Q: What chemical problem does this site on the Promicromonospora DNA-3-methyladenine glycosylase 2 family protein pose for a minibinder? Here are the sequences.

Target: MSDAPAVTPTPTWGEVFPWFREVMAEDDAWYVGQVDSKTDIGIARLADAAVTRLKSLPVGRLFPAVRRVERLDELTWPKHRLLNALHRGGCFTGDDLSYMVIAEMLSWESVGPVIVKQILEVVALEEIRASTTR

Starting binder: SREQERRLEAVIRRARRLREAGMLREARELLEYAAEDAGGNEYFRDVFARLKREVEREEEEERRRQ

The predicted pose of the binder on its target:
């Protein structure tokens, strides 16, 4: 049995999230790594940067693929609490979330940086999925 | 499309709420993003551009008072 290689190479972190290099002064070697390597660490770093340094931006500016998600309940949420927070904030579709400014999410009742980071990690995984299934 | 127009109208209301809350940088960033999303819809592009300039003026006024 043989595994045929993918026709399209796995993208790098820098190709999928070009904004991250501009915000974080990090070693270029990380940005040339493929997104399927150390994925949990990478999405956590991206979410943290978004919340701490880029919270004035709408989610769709950083994660443009999210707007194509018809319903947010179609994504894989590790905790019901994350999706519930989005619904209470008026986000039911990916388009709703794409126009949500991160700082506004942080102002929602009982929603702090941990919840917002976890939401953005799910969104970052969707961005990666979209970039690898073209 | 009518659905896109409803979404863009909702963005206008969201930007107003951000302005009223004093989140002027956030309102400006939202309006700039929405203007790009409006594409060839000149009406919404013009509206977002005008609102963005209003917010930029408000941001400048706040800096001068501080």
């Amino acid at each position: 049995m043989s595994d045929a290689p993918a026709v399209t190479p796995t993208p790098t972190w820098g190709e999928v999230f070009p904004w991250f290099r501009e915000v974080m002064a990090e070693d270029d070697a990380w940005y040339v790594g493929q997104v399927d390597s150390k994925t949990d660490i990478g999405i956590a770093r991206l979410a943290d940067a978004a919340v701490t340094r880029l919270k004035s931006l709408p989610v769709g500016r950083l994660f443009p693929a999210v707007r194509r998600v018809e319903r947010l309940d179609e994504l894989t949420w590790p905790k019901h609490r994350l999706l519930n927070a989005l619904h209470r904030g008026g986000c039911f579709t990916g388009d709703d979330l794409s126009y949500m400014v991160i700082a506004e999410m942080l102002s929602w009742e009982s929603v702090g940086p941990v919840i917002v980071k976890q939401i953005l990690e799910v969104v970052a995984l969707e961005e990666i999925r979209a970039s690898t299934t073209r | 499309s009518r659905e896109q127009e409803r979404r863009l109208e909702a963005v206008i209301r969201r930007a107003r709420r951000l302005r009223e809350a004093g989140m002027l940088r956030e309102a400006r960033e939202l309006l700039e993003y929405a203007a790009e999303d409006a594409g060839g819809n000149e009406y919404f592009r013009d509206v977002f551009a005008r609102l963005k300039r209003e917010v930029e003026r408000e941001e400048e006024e706040e800096r001068r008072r501080q």

A: The binder has to cover nonpolar surface while accommodating charges of both signs. The target offers P58, Y99, M100, V101 and A103 for packing, alongside basic R61 and R67 and acidic D95 and E104. The 66-residue binder meets them mainly with its first two helices. Every structure and effect on binding described here comes from computation, not experiment.

Q: What does E26->F, in the binder's second helix, do?

A: Predicted affinity is far lower. The glutamate rests against target S56, V101 and A103, whereas with phenylalanine the binder cannot be placed reliably. A rigid ring may fit poorly against these loop residues.

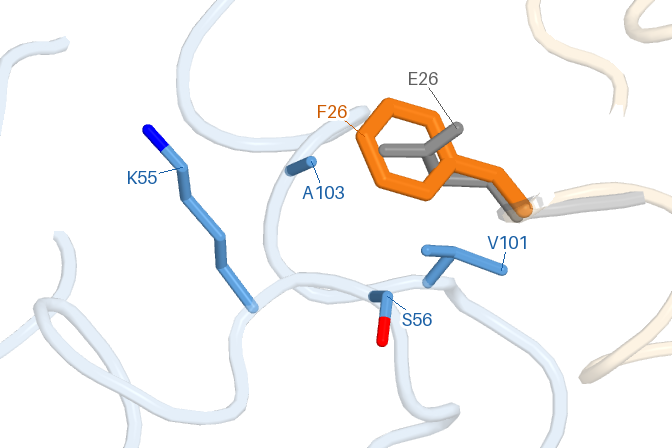
E26->F is shown near target K55, S56, V101 and A103, with the old side chain gray, the new one orange and target residues blue. The close-ups each come from a single predicted structure, whose polar contacts are dashed; a bond that most other predictions lack is treated as absent in the text.

Q: And E26->Y?

A: This too gives much lower predicted affinity. Tyrosine reaches the same target residues as glutamate, but binder M23 loses its contact with target A103. Both variants suggest that an aromatic ring is awkward here.

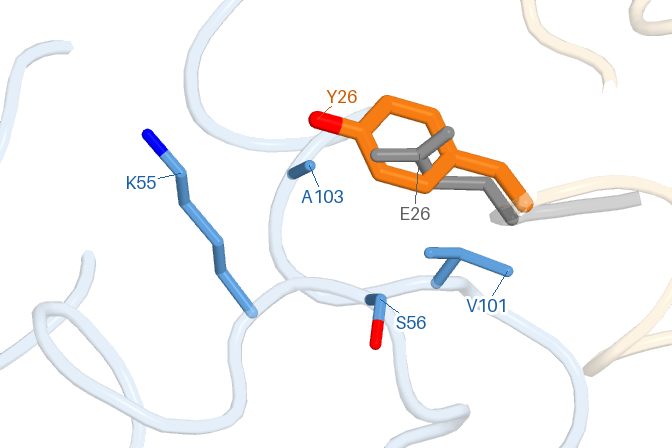
E26->Y is shown with target K55, S56, V101 and A103.

Q: What about R7->L in the first helix?

A: Predicted affinity is higher, and this variant becomes the current lead. Leucine gives up arginine's salt bridge to target D95 but still touches that residue and also reaches target Y99. Binder D37 now packs against the same tyrosine, and binder Y33 gains a hydrogen bond to target S98. Better enclosure of the target's ring plausibly outweighs the lost charge pair.

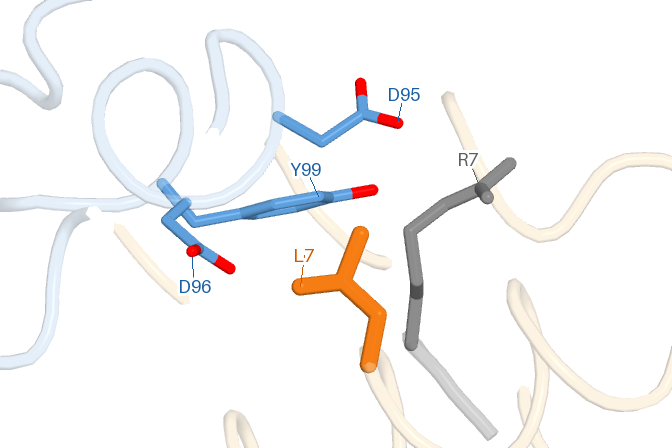
R7->L is shown with target D95, D96 and Y99.

Q: With L7 in place, how does L30->F in the second helix fare?

A: It has far lower predicted affinity. Leucine touches target Y99 and V101, while phenylalanine keeps only Y99. Binder L7 loses target D95, binder V11 loses target Y99, and binder Y33 switches its hydrogen bond from target S98 to R67. The larger ring may displace the surrounding packing.

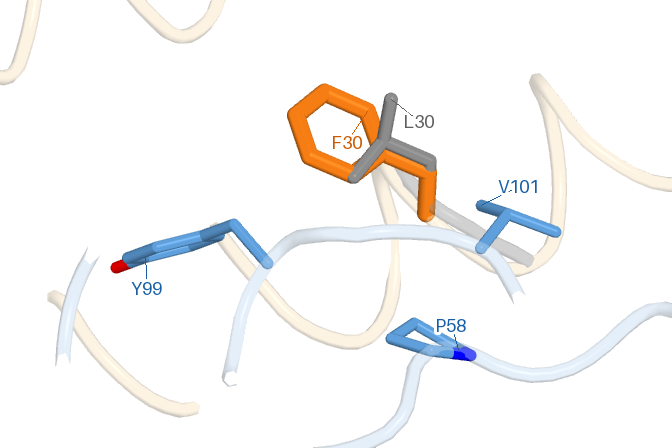
L30->F is shown with target P58, Y99 and V101.

Q: Suppose L8->S, E29->Q and Y33->R come together?

A: Predicted affinity is much lower. In the current lead, L8 touches target Y99, E29 meets target S56 and L57, and Y33 lies against target P58, G60, R61 and Y99. The variant sits differently, and none of its new side chains holds a lasting contact. Lost nonpolar packing is a likely cause, though no single substitution can be blamed.

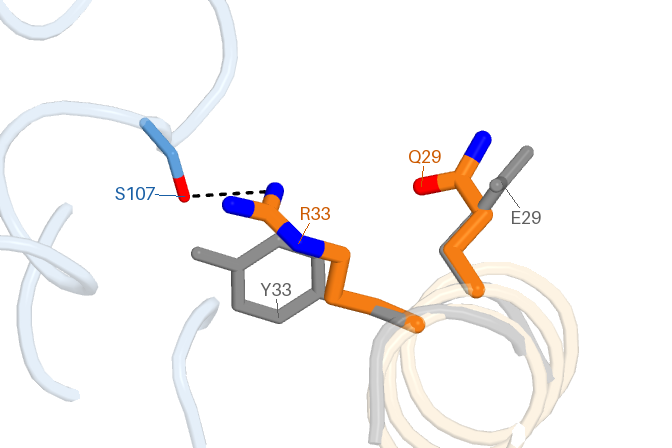
Y33->R and E29->Q are shown with target S107, with the old binder laid onto the new pose.

Q: What happens with E26->Q, E32->Q and E36->R, all in the second helix?

A: The result is far lower predicted affinity. Binder E36 forms a salt bridge with target R61, so arginine puts a positive charge beside another. Binder Q26 loses target A103, Q32 loses a glancing contact with target R61, and binder E29 leaves target S56. Repulsion probably contributes, but its share is not isolated.

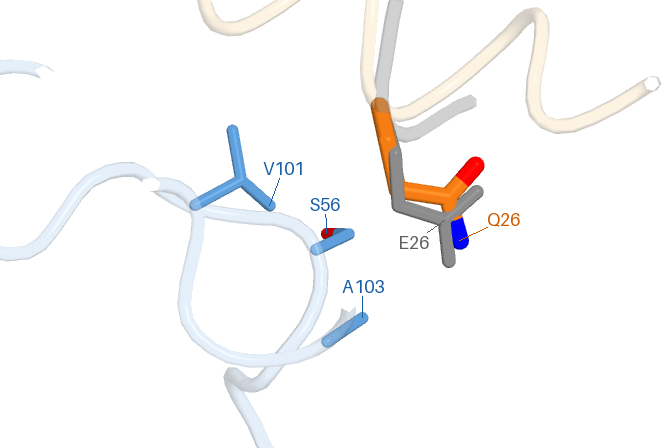
E26->Q is shown with target S56, V101 and A103.

Q: How about V11->I, R14->E and Y33->W?

A: Predicted affinity is far lower, and no dependable bound arrangement emerges. In the current lead, V11 touches target Y99 and R14 pairs with target E104. Reversing that charge could repel E104, and the larger side chains at binder positions 11 and 33 could crowd Y99, but these are inferences from the old contacts.

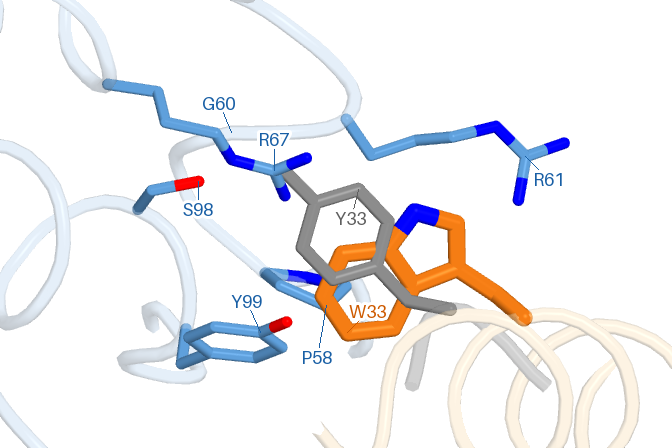
Y33->W is shown with target P58, G60, R61, R67, S98 and Y99.

Q: And L7->W, R14->W and Y33->W?

A: Again predicted affinity is much lower, with the binder's placement uncertain. Tryptophan cannot reproduce R14's salt bridge to target E104, and it may be too bulky where binder L7 and Y33 meet target Y99. Y33->W is shared with the previous variant, but neither tests it alone.

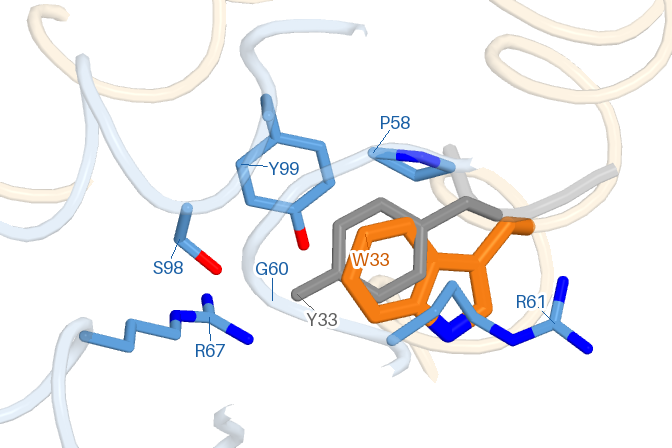
Y33->W is shown among target P58, G60, R61, R67, S98 and Y99.

Q: What does L30->I do?

A: It lowers predicted affinity, though less than phenylalanine does. Isoleucine keeps target V101 but trades Y99 for P58. It matches leucine in size and branches closer to the backbone, so shape seems to matter: of these three side chains, only leucine spans Y99 and V101.

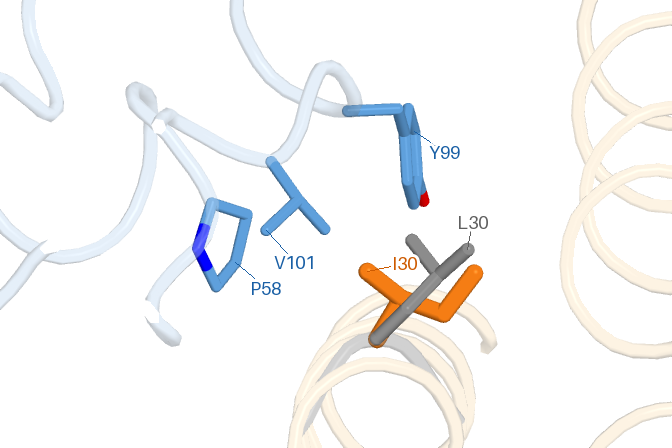
L30->I is shown with target P58, Y99 and V101.

Q: What comes of Q4->R, R16->K and E58->D?

A: Predicted affinity is higher, and all three join L7 in the current lead. Binder Q4, in the first helix, has no stable partner, whereas arginine forms a salt bridge with target D95 and a hydrogen bond to target Y99. There are possible costs: R4 is near target R67, binder D37 is near target D95, and binder Y33 loses its hydrogen bond to target S98. Binder positions 16 and 58 make no sustained target contact before or after, so R4 is the likeliest contributor, although it is not tested alone.

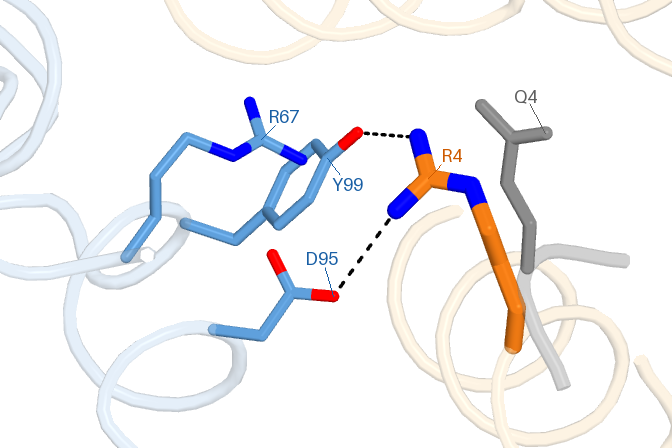
Q4->R is shown with target R67, D95 and Y99.

Q: From there, what about E26->H, E29->W and Y33->Q?

A: This variant has far lower predicted affinity and no trustworthy modelled complex. Rings replace the glutamates beside target S56, while the ring covering target P58 and Y99 disappears. Either change could disrupt the fit of the second helix.

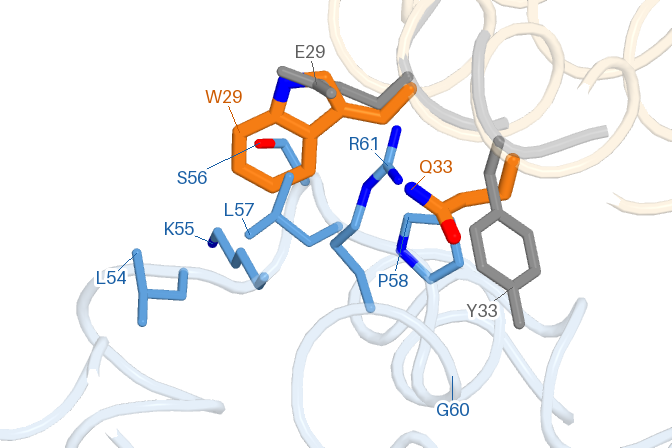
Y33->Q and E29->W are shown near target S56, L57, P58, G60 and R61, with the variant laid onto the earlier design's pose.

Q: And Y33->F alone?

A: Predicted affinity is about the same, so the current lead stays. Phenylalanine covers target P58, G60, R61 and Y99 just as tyrosine does, suggesting that the hydroxyl is dispensable in this design.

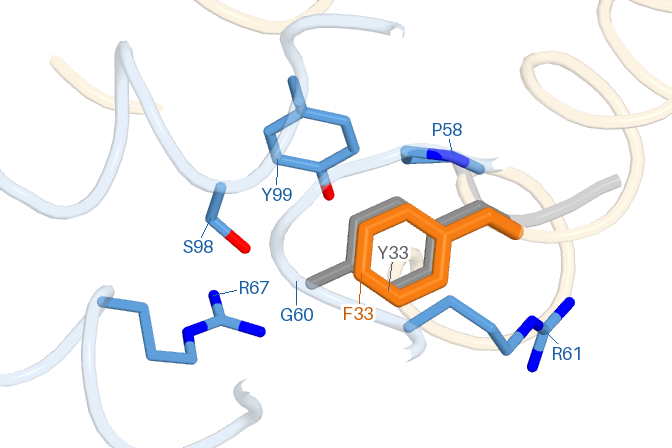
Y33->F is shown with target P58, G60, R61, R67, S98 and Y99.

Q: What if E29->N and D37->Q accompany Y33->F?

A: There is little change in predicted affinity, and the variant is not kept. N29 still touches target S56 and L57, adding hydrogen bonds to the serine's side chain and backbone. F33 preserves the ring contacts. Q37 swaps the salt bridge with target R67 for a hydrogen bond and keeps its packing on target Y99, but not its hydrogen bond there. It also removes a negative charge near target D95, so gains and losses may cancel.

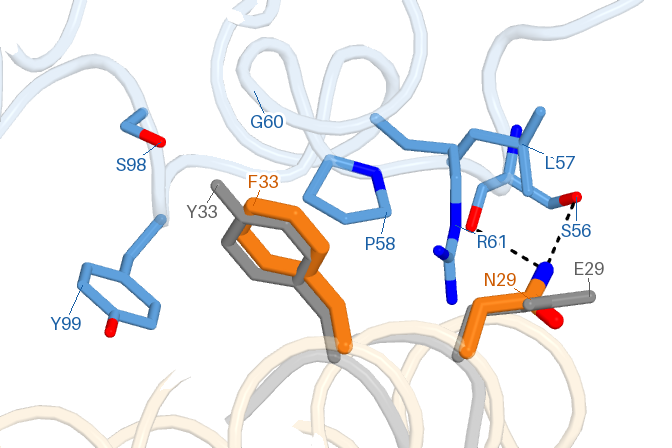
Y33->F and E29->N are shown with target S56, L57, P58, R61 and Y99.

Q: How do L18->F, A21->R and E29->N fare?

A: They leave predicted affinity essentially level and are not carried forward. In the first helix, F18 adds target V101 to leucine's contact with target E104, while position 21 has no regular target partner as either residue. N29 again hydrogen bonds to target S56. The contacts do not explain why these additions bring no gain.

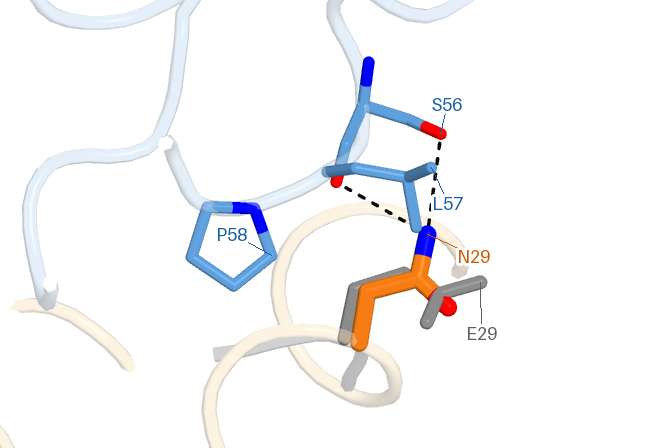
E29->N is shown with target S56, L57 and P58.

Q: What about combining L18->F, E29->N and Y33->F?

A: Predicted affinity roughly matches that of the current lead, which stays. F18 reaches target V101, N29 bonds to target S56, and F33 retains tyrosine's packing. The substitutions appear compatible without reinforcing one another.

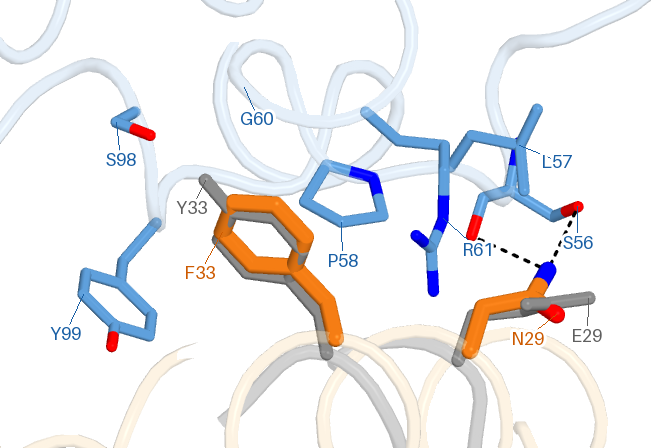
Y33->F and E29->N are shown beside target S56, L57, P58, G60, R61 and Y99.

Q: And E29->N by itself?

A: Predicted affinity is practically unchanged, so E29 stays. Asparagine keeps the contacts with target S56 and L57 and adds its hydrogen bonds to S56. These may only repay the cost of taking polar groups out of water.

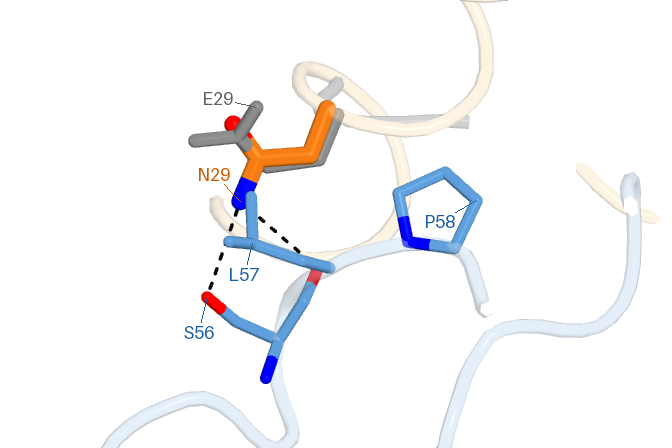
E29->N is shown beside target S56, L57 and P58.

Q: Which design is best overall?

A: The one carrying Q4->R, R7->L, R16->K and E58->D. Its predicted affinity is far higher than the starting binder's, and its interface is modelled with confidence.

Final binder: SRERERLLEAVIRRAKRLREAGMLREARELLEYAAEDAGGNEYFRDVFARLKREVERDEEEERRRQ

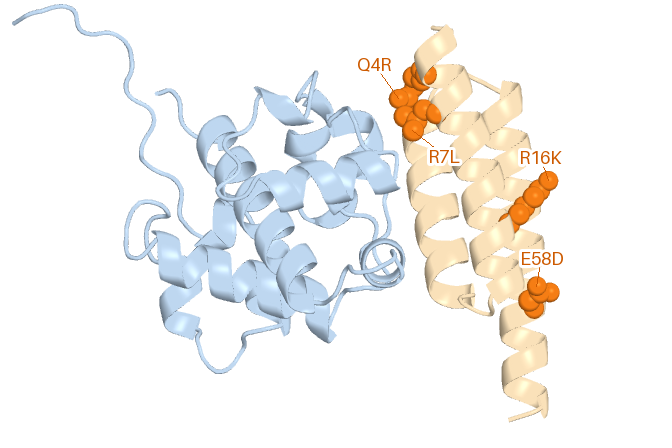
The whole final complex is shown with the target pale blue, the binder pale orange and the side chains that differ from the start as orange spheres.

Q: So what does this target want from a binder?

A: The predictions favor closely fitted packing around target Y99, supplied by binder L7, L8, V11, L30, Y33 and A34. Leucine is preferred at 7 and 30 among the residues tried, and either tyrosine or phenylalanine serves at 33. Around that patch, the favored design pairs binder R4 with target D95, binder R14 with target E104, binder E36 with target R61, and binder D37 with target R67. Asparagine at binder position 29 is tolerated, as are phenylalanine at 18 and glutamine at 37 in the combinations tried.

The predictions argue against aromatic rings at binder position 26 and against phenylalanine or isoleucine at 30. Less certainly, because the substitutions come in groups, they also disfavor reversing the charge at 14 or 36 and putting tryptophan, arginine or glutamine at 33.